Q: What is the target?

A: It is a DUF4440 domain-containing protein from Acinetobacter, or possibly one domain of it. The binder is a nanobody.

Q: Here is the target sequence: MNKELIEQFEQSRFQALLDQDYELFKHLCDPDLTYVHSSGKVDNLNQYFEKLQNNYYEYLKIDYKINKVQIFDELVLVYAHFNAELLIQKQPATLNNLILAVLKRNGDELKLLASQPTPIK

And here is the starting nanobody: QVQLVESGGGLVQPGGSLRLSCVASGFTLSFSTMNWFRQAPGKEREFVAGVYFLDNYTYYADSVKGRFTVSRDDAKNTVYLQMNSLKPEDTGVYYCKRSDPRGFSSLWGQGTQVTVSS

The predicted pose of the binder on its target:
Amino acid sequence: MNKELIEQFEQSRFQALLDQDYELFKHLCDPDLTYVHSSGKVDNLNQYFEKLQNNYYEYLKIDYKINKVQIFDELVLVYAHFNAELLIQKQPATLNNLILAVLKRNGDELKLLASQPTPIK
Amino acid sequence: QVQLVESGGGLVQPGGSLRLSCVASGFTLSFSTMNWFRQAPGKEREFVAGVYFLDNYTYYADSVKGRFTVSRDDAKNTVYLQMNSLKPEDTGVYYCKRSDPRGFSSLWGQGTQVTVSS
């Protein structure tokens, strides 16, 4: 497990959102996902997946810069700066967040287990 | 520079089979995906099947599940779409699409025609 593999995983899950490849995105998530949105709303995997499939969120552009990675036997913690342009219920929006992403490990396989944003004003 | 070339299309009777190939010129990244799409005349392009290269996860549209299979030959940089039990509604131009995480770009092939008719 190294930082390059973690970066490529994170890039893959965001590329899946940009491509609207939501079956792949769901595959890259742990079944027990907790996804916190910058609004404070919390989705589990099925709730977030249904929102994506129904175009509640439509990601147009994503910039993701990893600041720090902490690697443990079962988990990886990713501290990153996240910028996005998207539609929320068909209305243009932007996000500018610091994010803690928690990835679950199974050998070299990674799954998104949690995402917690802090909006930057 | 990566280019995608589809081949293997043709005319086939209902119930028949075809195998499509998508050859990528260049290198393949472990975190890349390859998807098959199709477009019938007058309709929008629709997803058919895909593969995620890292763990070989394959996934299919409901309309083709159980009839179509994606496979790959890494030595030839080729992804295949085996299409069995073909129906007239499978008629269309089939495209492969590759999405790479670096560069946030996707590449499309030129397409190959599949026609299923008596």

Where is the site?

A: It lies mostly on helices, across target residues E4 to D19 and E23 to L28, with D21 and D108 in loops and I62 and E109 in strands. Numbering is sequential along each chain and follows no antibody scheme. All structures and binding effects here are computed, not measured, and may be mistaken.

Q: Should I prioritize Y to F at position 59, in the binder's CDR2?

A: No, predicted binding falls sharply. Y59 hydrogen-bonds to target D21 and rests against D21 and E23. Phenylalanine sits against D21 and L24 but lacks the hydroxyl for that bond. New contacts from binder F37, F47 and Y57 apparently cannot compensate. The starting design remains the current lead.

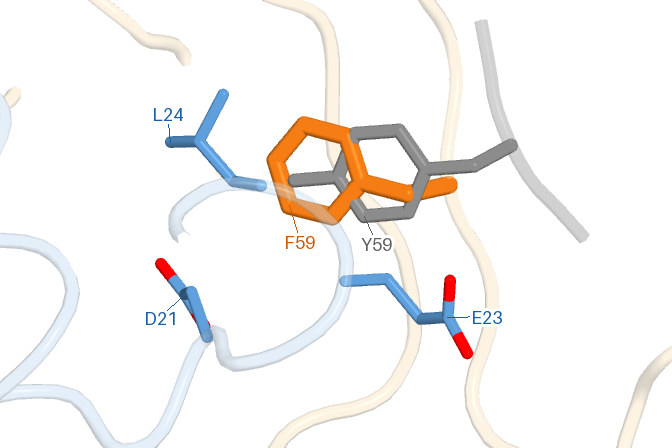
Y to F at position 59 beside target D21, E23 and L24, with the old side chain gray, the new one orange and target residues blue. Dashes in these pictures mark polar contacts in a single prediction; some don't hold up in repeat predictions, and the text doesn't count them.

Q: What happens when CDR3 carries R to Q at position 102 and S to E at position 105?

A: Predicted binding deteriorates, so neither is kept. R102 only grazes target Q11, and S105 target Q15, while their replacements make no lasting contact. Some packing appears elsewhere, but the hydrogen bonds from binder Y59 to D21 and binder S99 to D19 vanish. That may be the cost, though neither swap can be singled out.

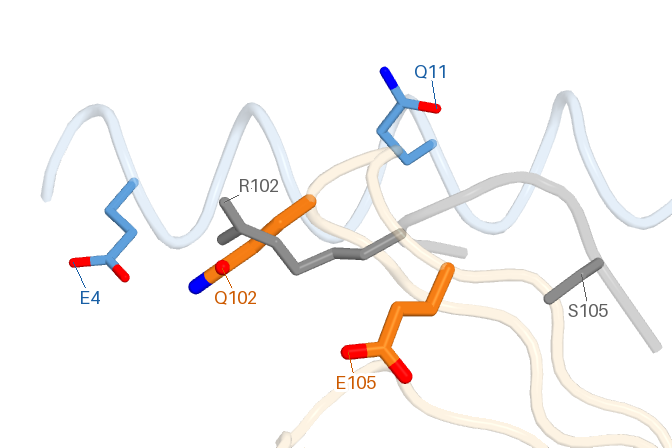
R to Q at position 102 and S to E at position 105, with target E4 and Q11.

Q: Predict the outcome of R to L at position 102 alone.

A: Complex formation is predicted to be strongly disfavoured. Leucine settles against target Q8, and binder F47 meets D21, but Y59 again loses its bond to D21. Arginine's positive charge may suit this acidic target despite its scant direct contact, so it stays.

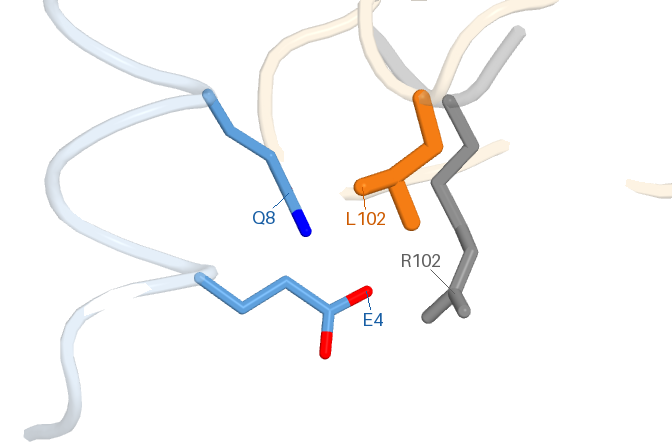
R to L at position 102 with target E4 and Q8, the old binder laid onto the new pose.

Q: Suppose someone swaps Y to N at position 57, in CDR2. Is that an upgrade?

A: No, it is a large predicted downgrade. Y57 lies against target H27, whereas the asparagine variant has no reliable bound arrangement. A short amide probably cannot replace a broad ring against histidine.

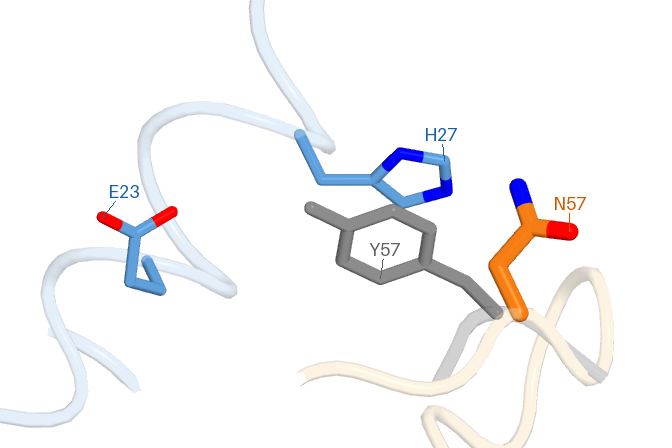
Y to N at position 57 with target E23 and H27, the variant laid onto the earlier design's pose.

Q: Should I prioritize T to L at position 58, next door?

A: There is no particular reason to, as predicted binding is about unchanged. Neither side chain makes steady contact with the target, so the extra hydrophobic bulk seems to have nothing to cover. The current lead keeps threonine.

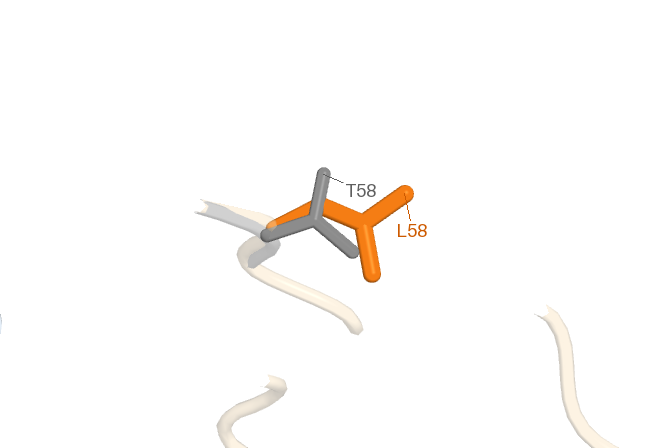
T to L at position 58, with no target residue near enough to draw.

Q: What happens to binding with Y to L at position 59?

A: It is predicted to deteriorate severely, and the binder can no longer be placed with confidence. Leucine lacks both the ring and the hydroxyl that tyrosine presents to target D21. Since phenylalanine also fares badly, a hydrophobic side chain alone seems insufficient.

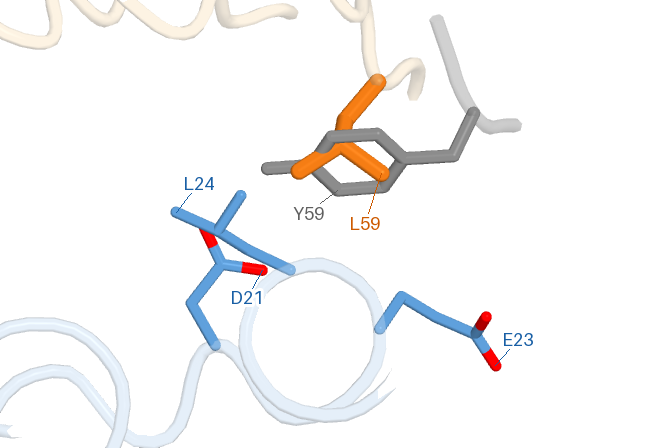
Y to L at position 59, with target D21, E23 and L24.

Q: Predict the outcome of F to Q at position 31, in CDR1, with P to L at position 101, in CDR3.

A: Complex formation is predicted to be disfavoured, and the pair is dropped. F31 covers target L5, Q8 and F9, while glutamine has just a hydrogen bond to Q8 involving the backbone. Leucine adds Q15 to proline's contact with Q11. The binder shifts, bringing its F53 onto L5 and Q8 but breaking the bonds from its N35 to D21 and its S99 to D19. Losing either the aromatic cover or proline's stiffness could be responsible.

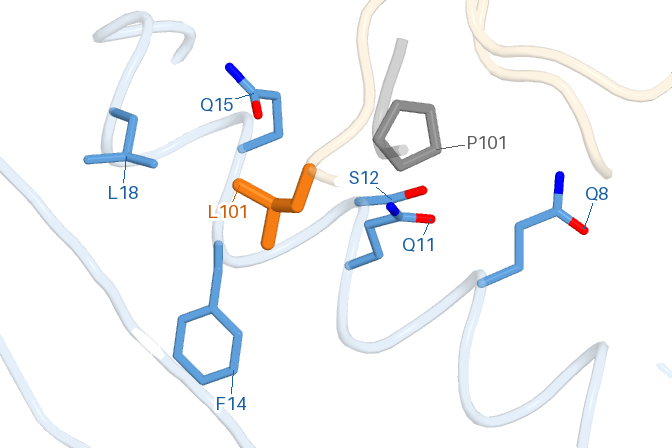
P to L at position 101, with target Q8, Q11, S12, F14, Q15 and L18.

Q: Would D to N at position 55, in CDR2, be an upgrade?

A: No, it is a major downgrade in the prediction. D55 hydrogen-bonds to target H27 but sits near the similarly negative E109. Asparagine removes that repulsion and bonds to both, and packing grows elsewhere. These contacts do not explain the drop. Aspartate stays.

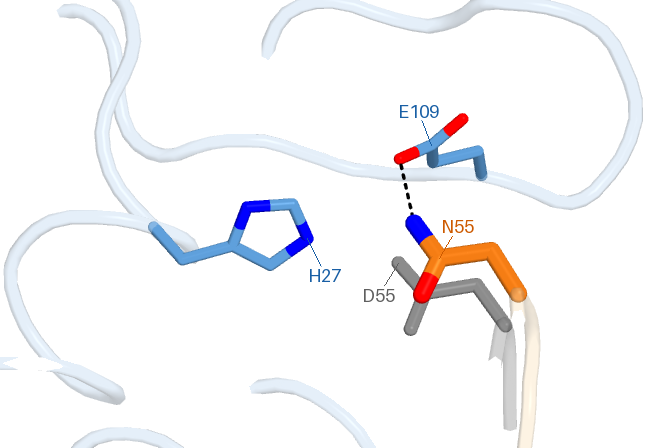
D to N at position 55, with target H27 and E109.

Q: Should I prioritize Y to D at position 57?

A: No, expected binding falls steeply, and no trustworthy pose emerges. Like asparagine, aspartate removes the ring that lies against target H27, which is the likely shared problem. It may also bring negative charge near target E23.

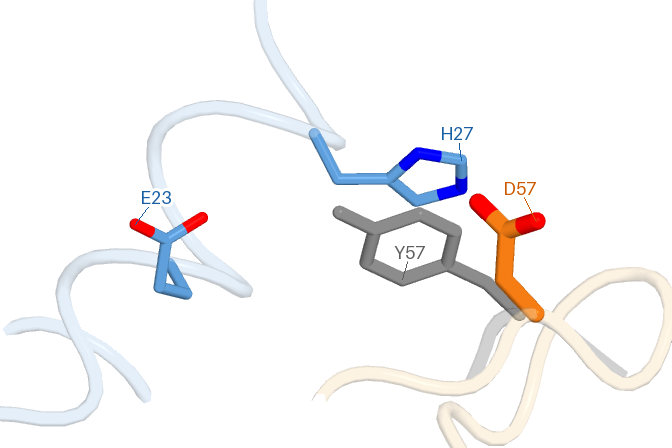
Y to D at position 57 with target E23 and H27, the variant laid onto the earlier design's pose.

Q: What happens with F to W at position 53, in CDR2?

A: Predicted binding improves, and this variant becomes the current lead. F53 has no consistent contact, but tryptophan reaches target L5 and Q8 and hydrogen-bonds to S12. Binder F31 also meets E4. The larger ring and its NH donor appear to suit this partly polar helix face, outweighing the loss of binder N35's bond to D21.

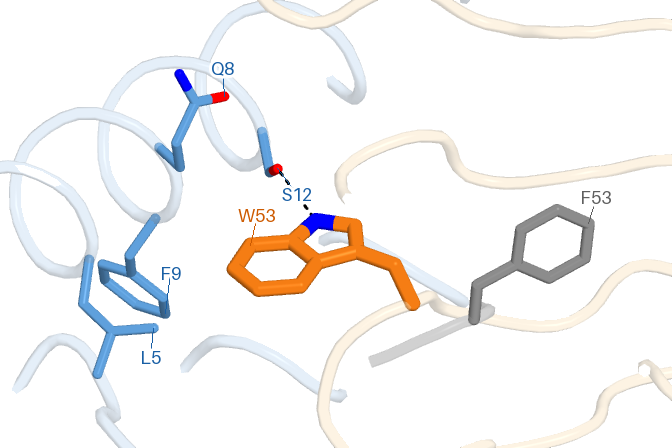
F to W at position 53, with target L5, Q8, F9 and S12.

Q: Predict the outcome of T to I at position 33, in CDR1.

A: Complex formation is predicted to be favoured, so isoleucine joins W53 in the current lead. Threonine contacts only target L24, while isoleucine spans S12, Q15 and L24. It is still branched but larger and nonpolar, and probably fills the space between the helices better. CDR3 gains contacts too, with P101 against target S12, R102 against Q8 and F104 against Q11.

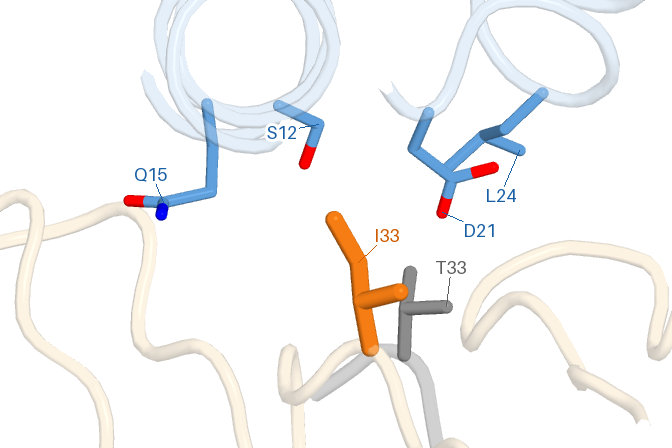
T to I at position 33, with target S12, Q15, D21 and L24.

Q: Suppose someone swaps I to R at position 33 and D to R at position 55. Is that an upgrade?

A: No, it is a large predicted downgrade, with no dependable model of the complex. Arginine may be too long and charged for isoleucine's place against target S12, Q15 and L24. The other swap reverses the charge beside H27 and E109. Their effects cannot be separated, and both are discarded.

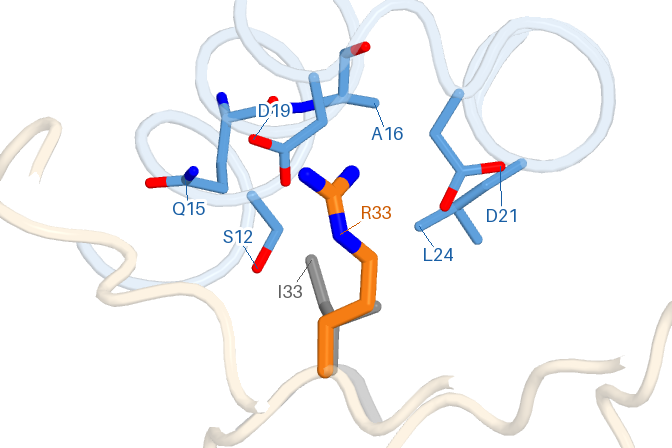
I to R at position 33 with target S12, Q15, A16, D19, D21 and L24, the variant laid onto the earlier design's pose.

Q: Should I prioritize I to T at position 33 with L to N at position 54, in CDR2?

A: No, predicted binding falls. Threonine retreats to target L24 alone, and CDR3 loses packing against Q8, Q11 and Q15. Where L54 merely brushes the target, asparagine bonds to the backbone of D108 and leans on E109. Undoing the helpful isoleucine probably contributes, leaving asparagine's own effect unclear. Neither is kept.

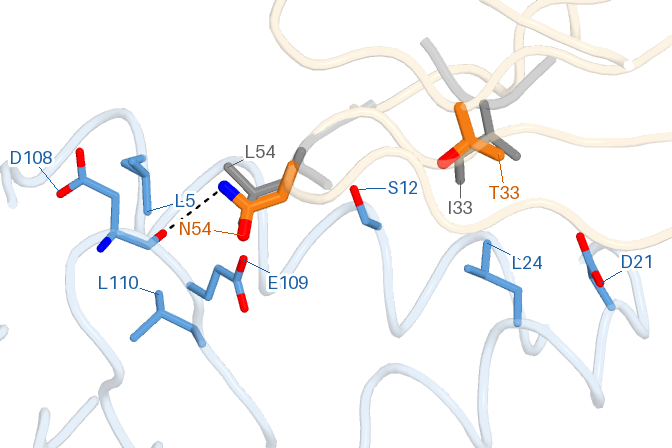
L to N at position 54 and I to T at position 33, with target L5, S12, D21, L24, D108, E109 and L110.

Q: What happens with S to D at position 99, in CDR3?

A: Binding is expected to deteriorate greatly, and the binder's placement becomes uncertain. S99 nestles against target Q15 and hydrogen-bonds to D19. Aspartate replaces that small donor with a negative charge, which D19 presumably repels.

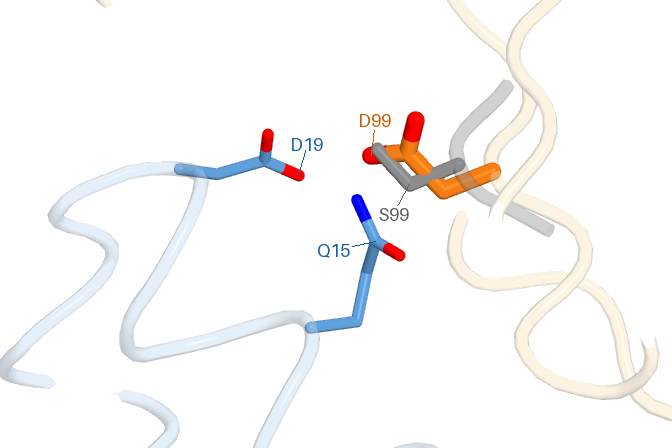
S to D at position 99, with target Q15 and D19.

Q: Predict the outcome of L to F at position 54 with S to T at position 106, in CDR3.

A: Complex formation is predicted to be favoured, and both enter the current lead. Phenylalanine lies against target D108 and E109, which leucine hardly reaches. Threonine, like serine, only skims Q15 and D19, and binder R102 loses its contact with Q8. The ring's wider coverage is a plausible reason, but neither swap is tested alone.

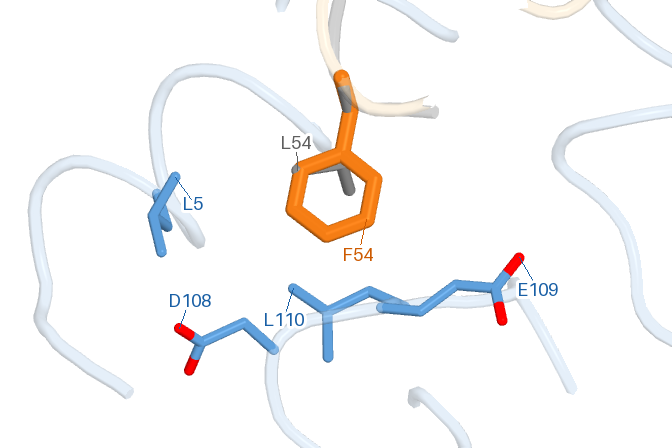
L to F at position 54, with target L5, D108, E109 and L110.

Q: Would D to T at position 55 be an upgrade?

A: No, it is a steep predicted downgrade. Threonine gives up the bond to target H27 and only brushes L5. Binder F31 loses E4, and Y59 loses E23. With asparagine also faring poorly, the negative charge may matter here, even near E109.

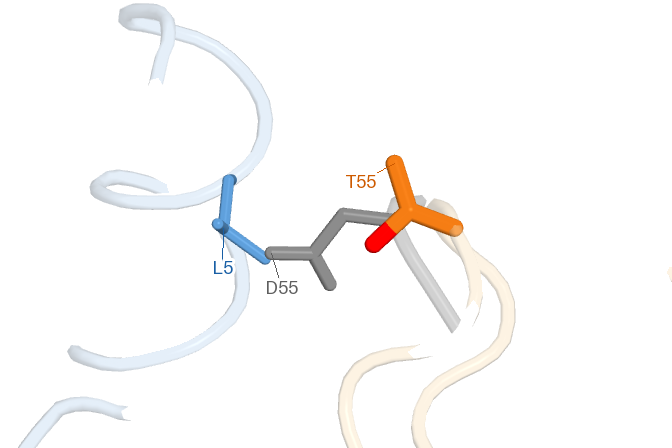
D to T at position 55 with target L5, the old binder laid onto the new pose.

Q: Should I prioritize P to V at position 101?

A: No, predicted binding falls. Valine keeps proline's contacts with target Q11, S12 and Q15 and adds Q8, but binder F104 comes away from I62. Proline may hold CDR3 in a shape that seats F104, so it stays.

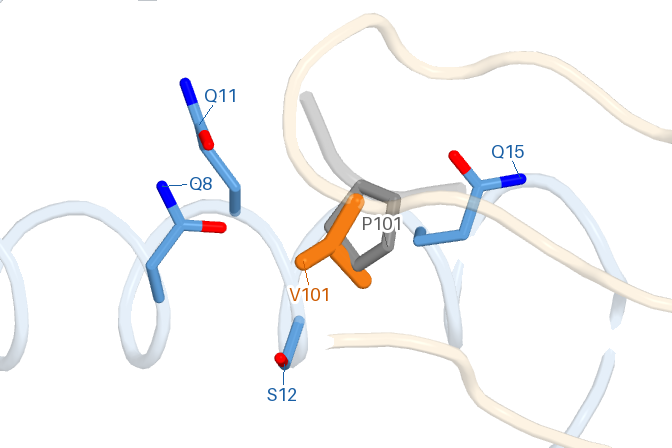
P to V at position 101, with target Q8, Q11, S12 and Q15.

Q: What happens with D to E at position 55?

A: Predicted binding improves, making this the current lead. Glutamate has no persistent target contact, so both the H27 bond and the close approach to E109 disappear. Binder P101 gains a backbone hydrogen bond to target Q11. The longer side chain may keep a useful charge while avoiding E109, though the contacts do not show why that charge would help.

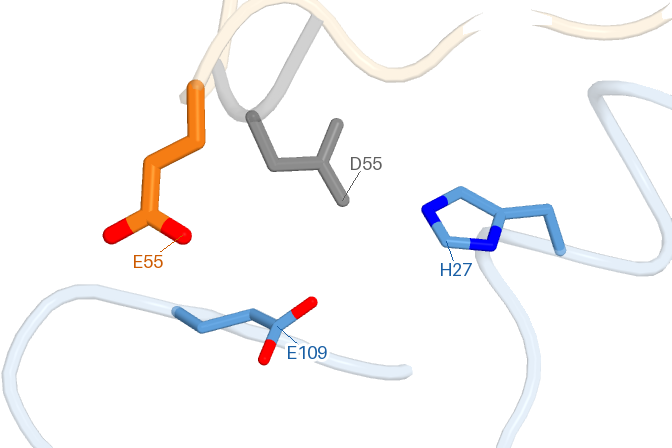
D to E at position 55, with target H27 and E109.

Q: Which design is best overall?

A: That last variant, which has a confidently modelled interface and is predicted to bind far better than the start. It carries T to I at position 33, F to W at position 53, L to F at position 54, D to E at position 55 and S to T at position 106.

Its sequence is: QVQLVESGGGLVQPGGSLRLSCVASGFTLSFSIMNWFRQAPGKEREFVAGVYWFENYTYYADSVKGRFTVSRDDAKNTVYLQMNSLKPEDTGVYYCKRSDPRGFSTLWGQGTQVTVSS

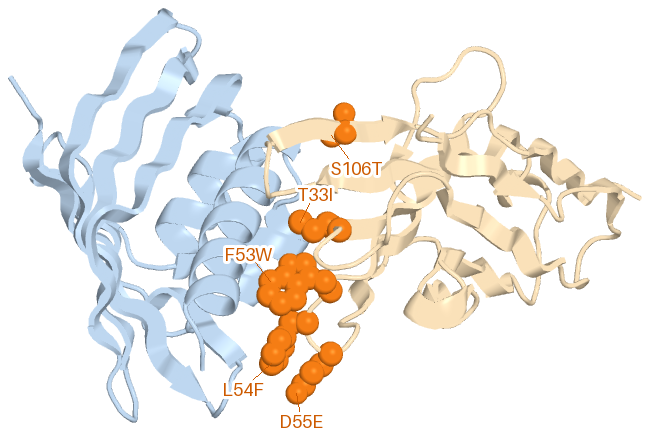
The whole final complex, with the target pale blue, the binder pale orange and side chains that differ from the start as orange spheres.

Q: What does this target want from a binder?

A: The predictions favor broad aromatic and nonpolar coverage of its helices. Binder I33 spans target S12, Q15 and L24, while W53 covers L5 and Q8 and bonds to S12. F31 lies against E4 and Q8, Y52 against S12, L24 and L28, and Y57 against H27. F54 extends the interface to D108 and E109. In CDR3, P101 fits along the helix and F104 reaches F14, L18 and I62.

At the target's aspartates, they favor hydrogen-bond donors and positive charge: Y59 for D21, and S99 plus a salt bridge from K97 for D19. They also favor keeping arginine at 102 and an acid at 55, preferably glutamate.

They argue against removing the hydroxyl at 59, putting small polar residues at 57, placing an acid at 99 or replacing proline at 101. Extra contacts alone are a poor guide, since N55, V101 and L102 all add some and still lower predicted binding.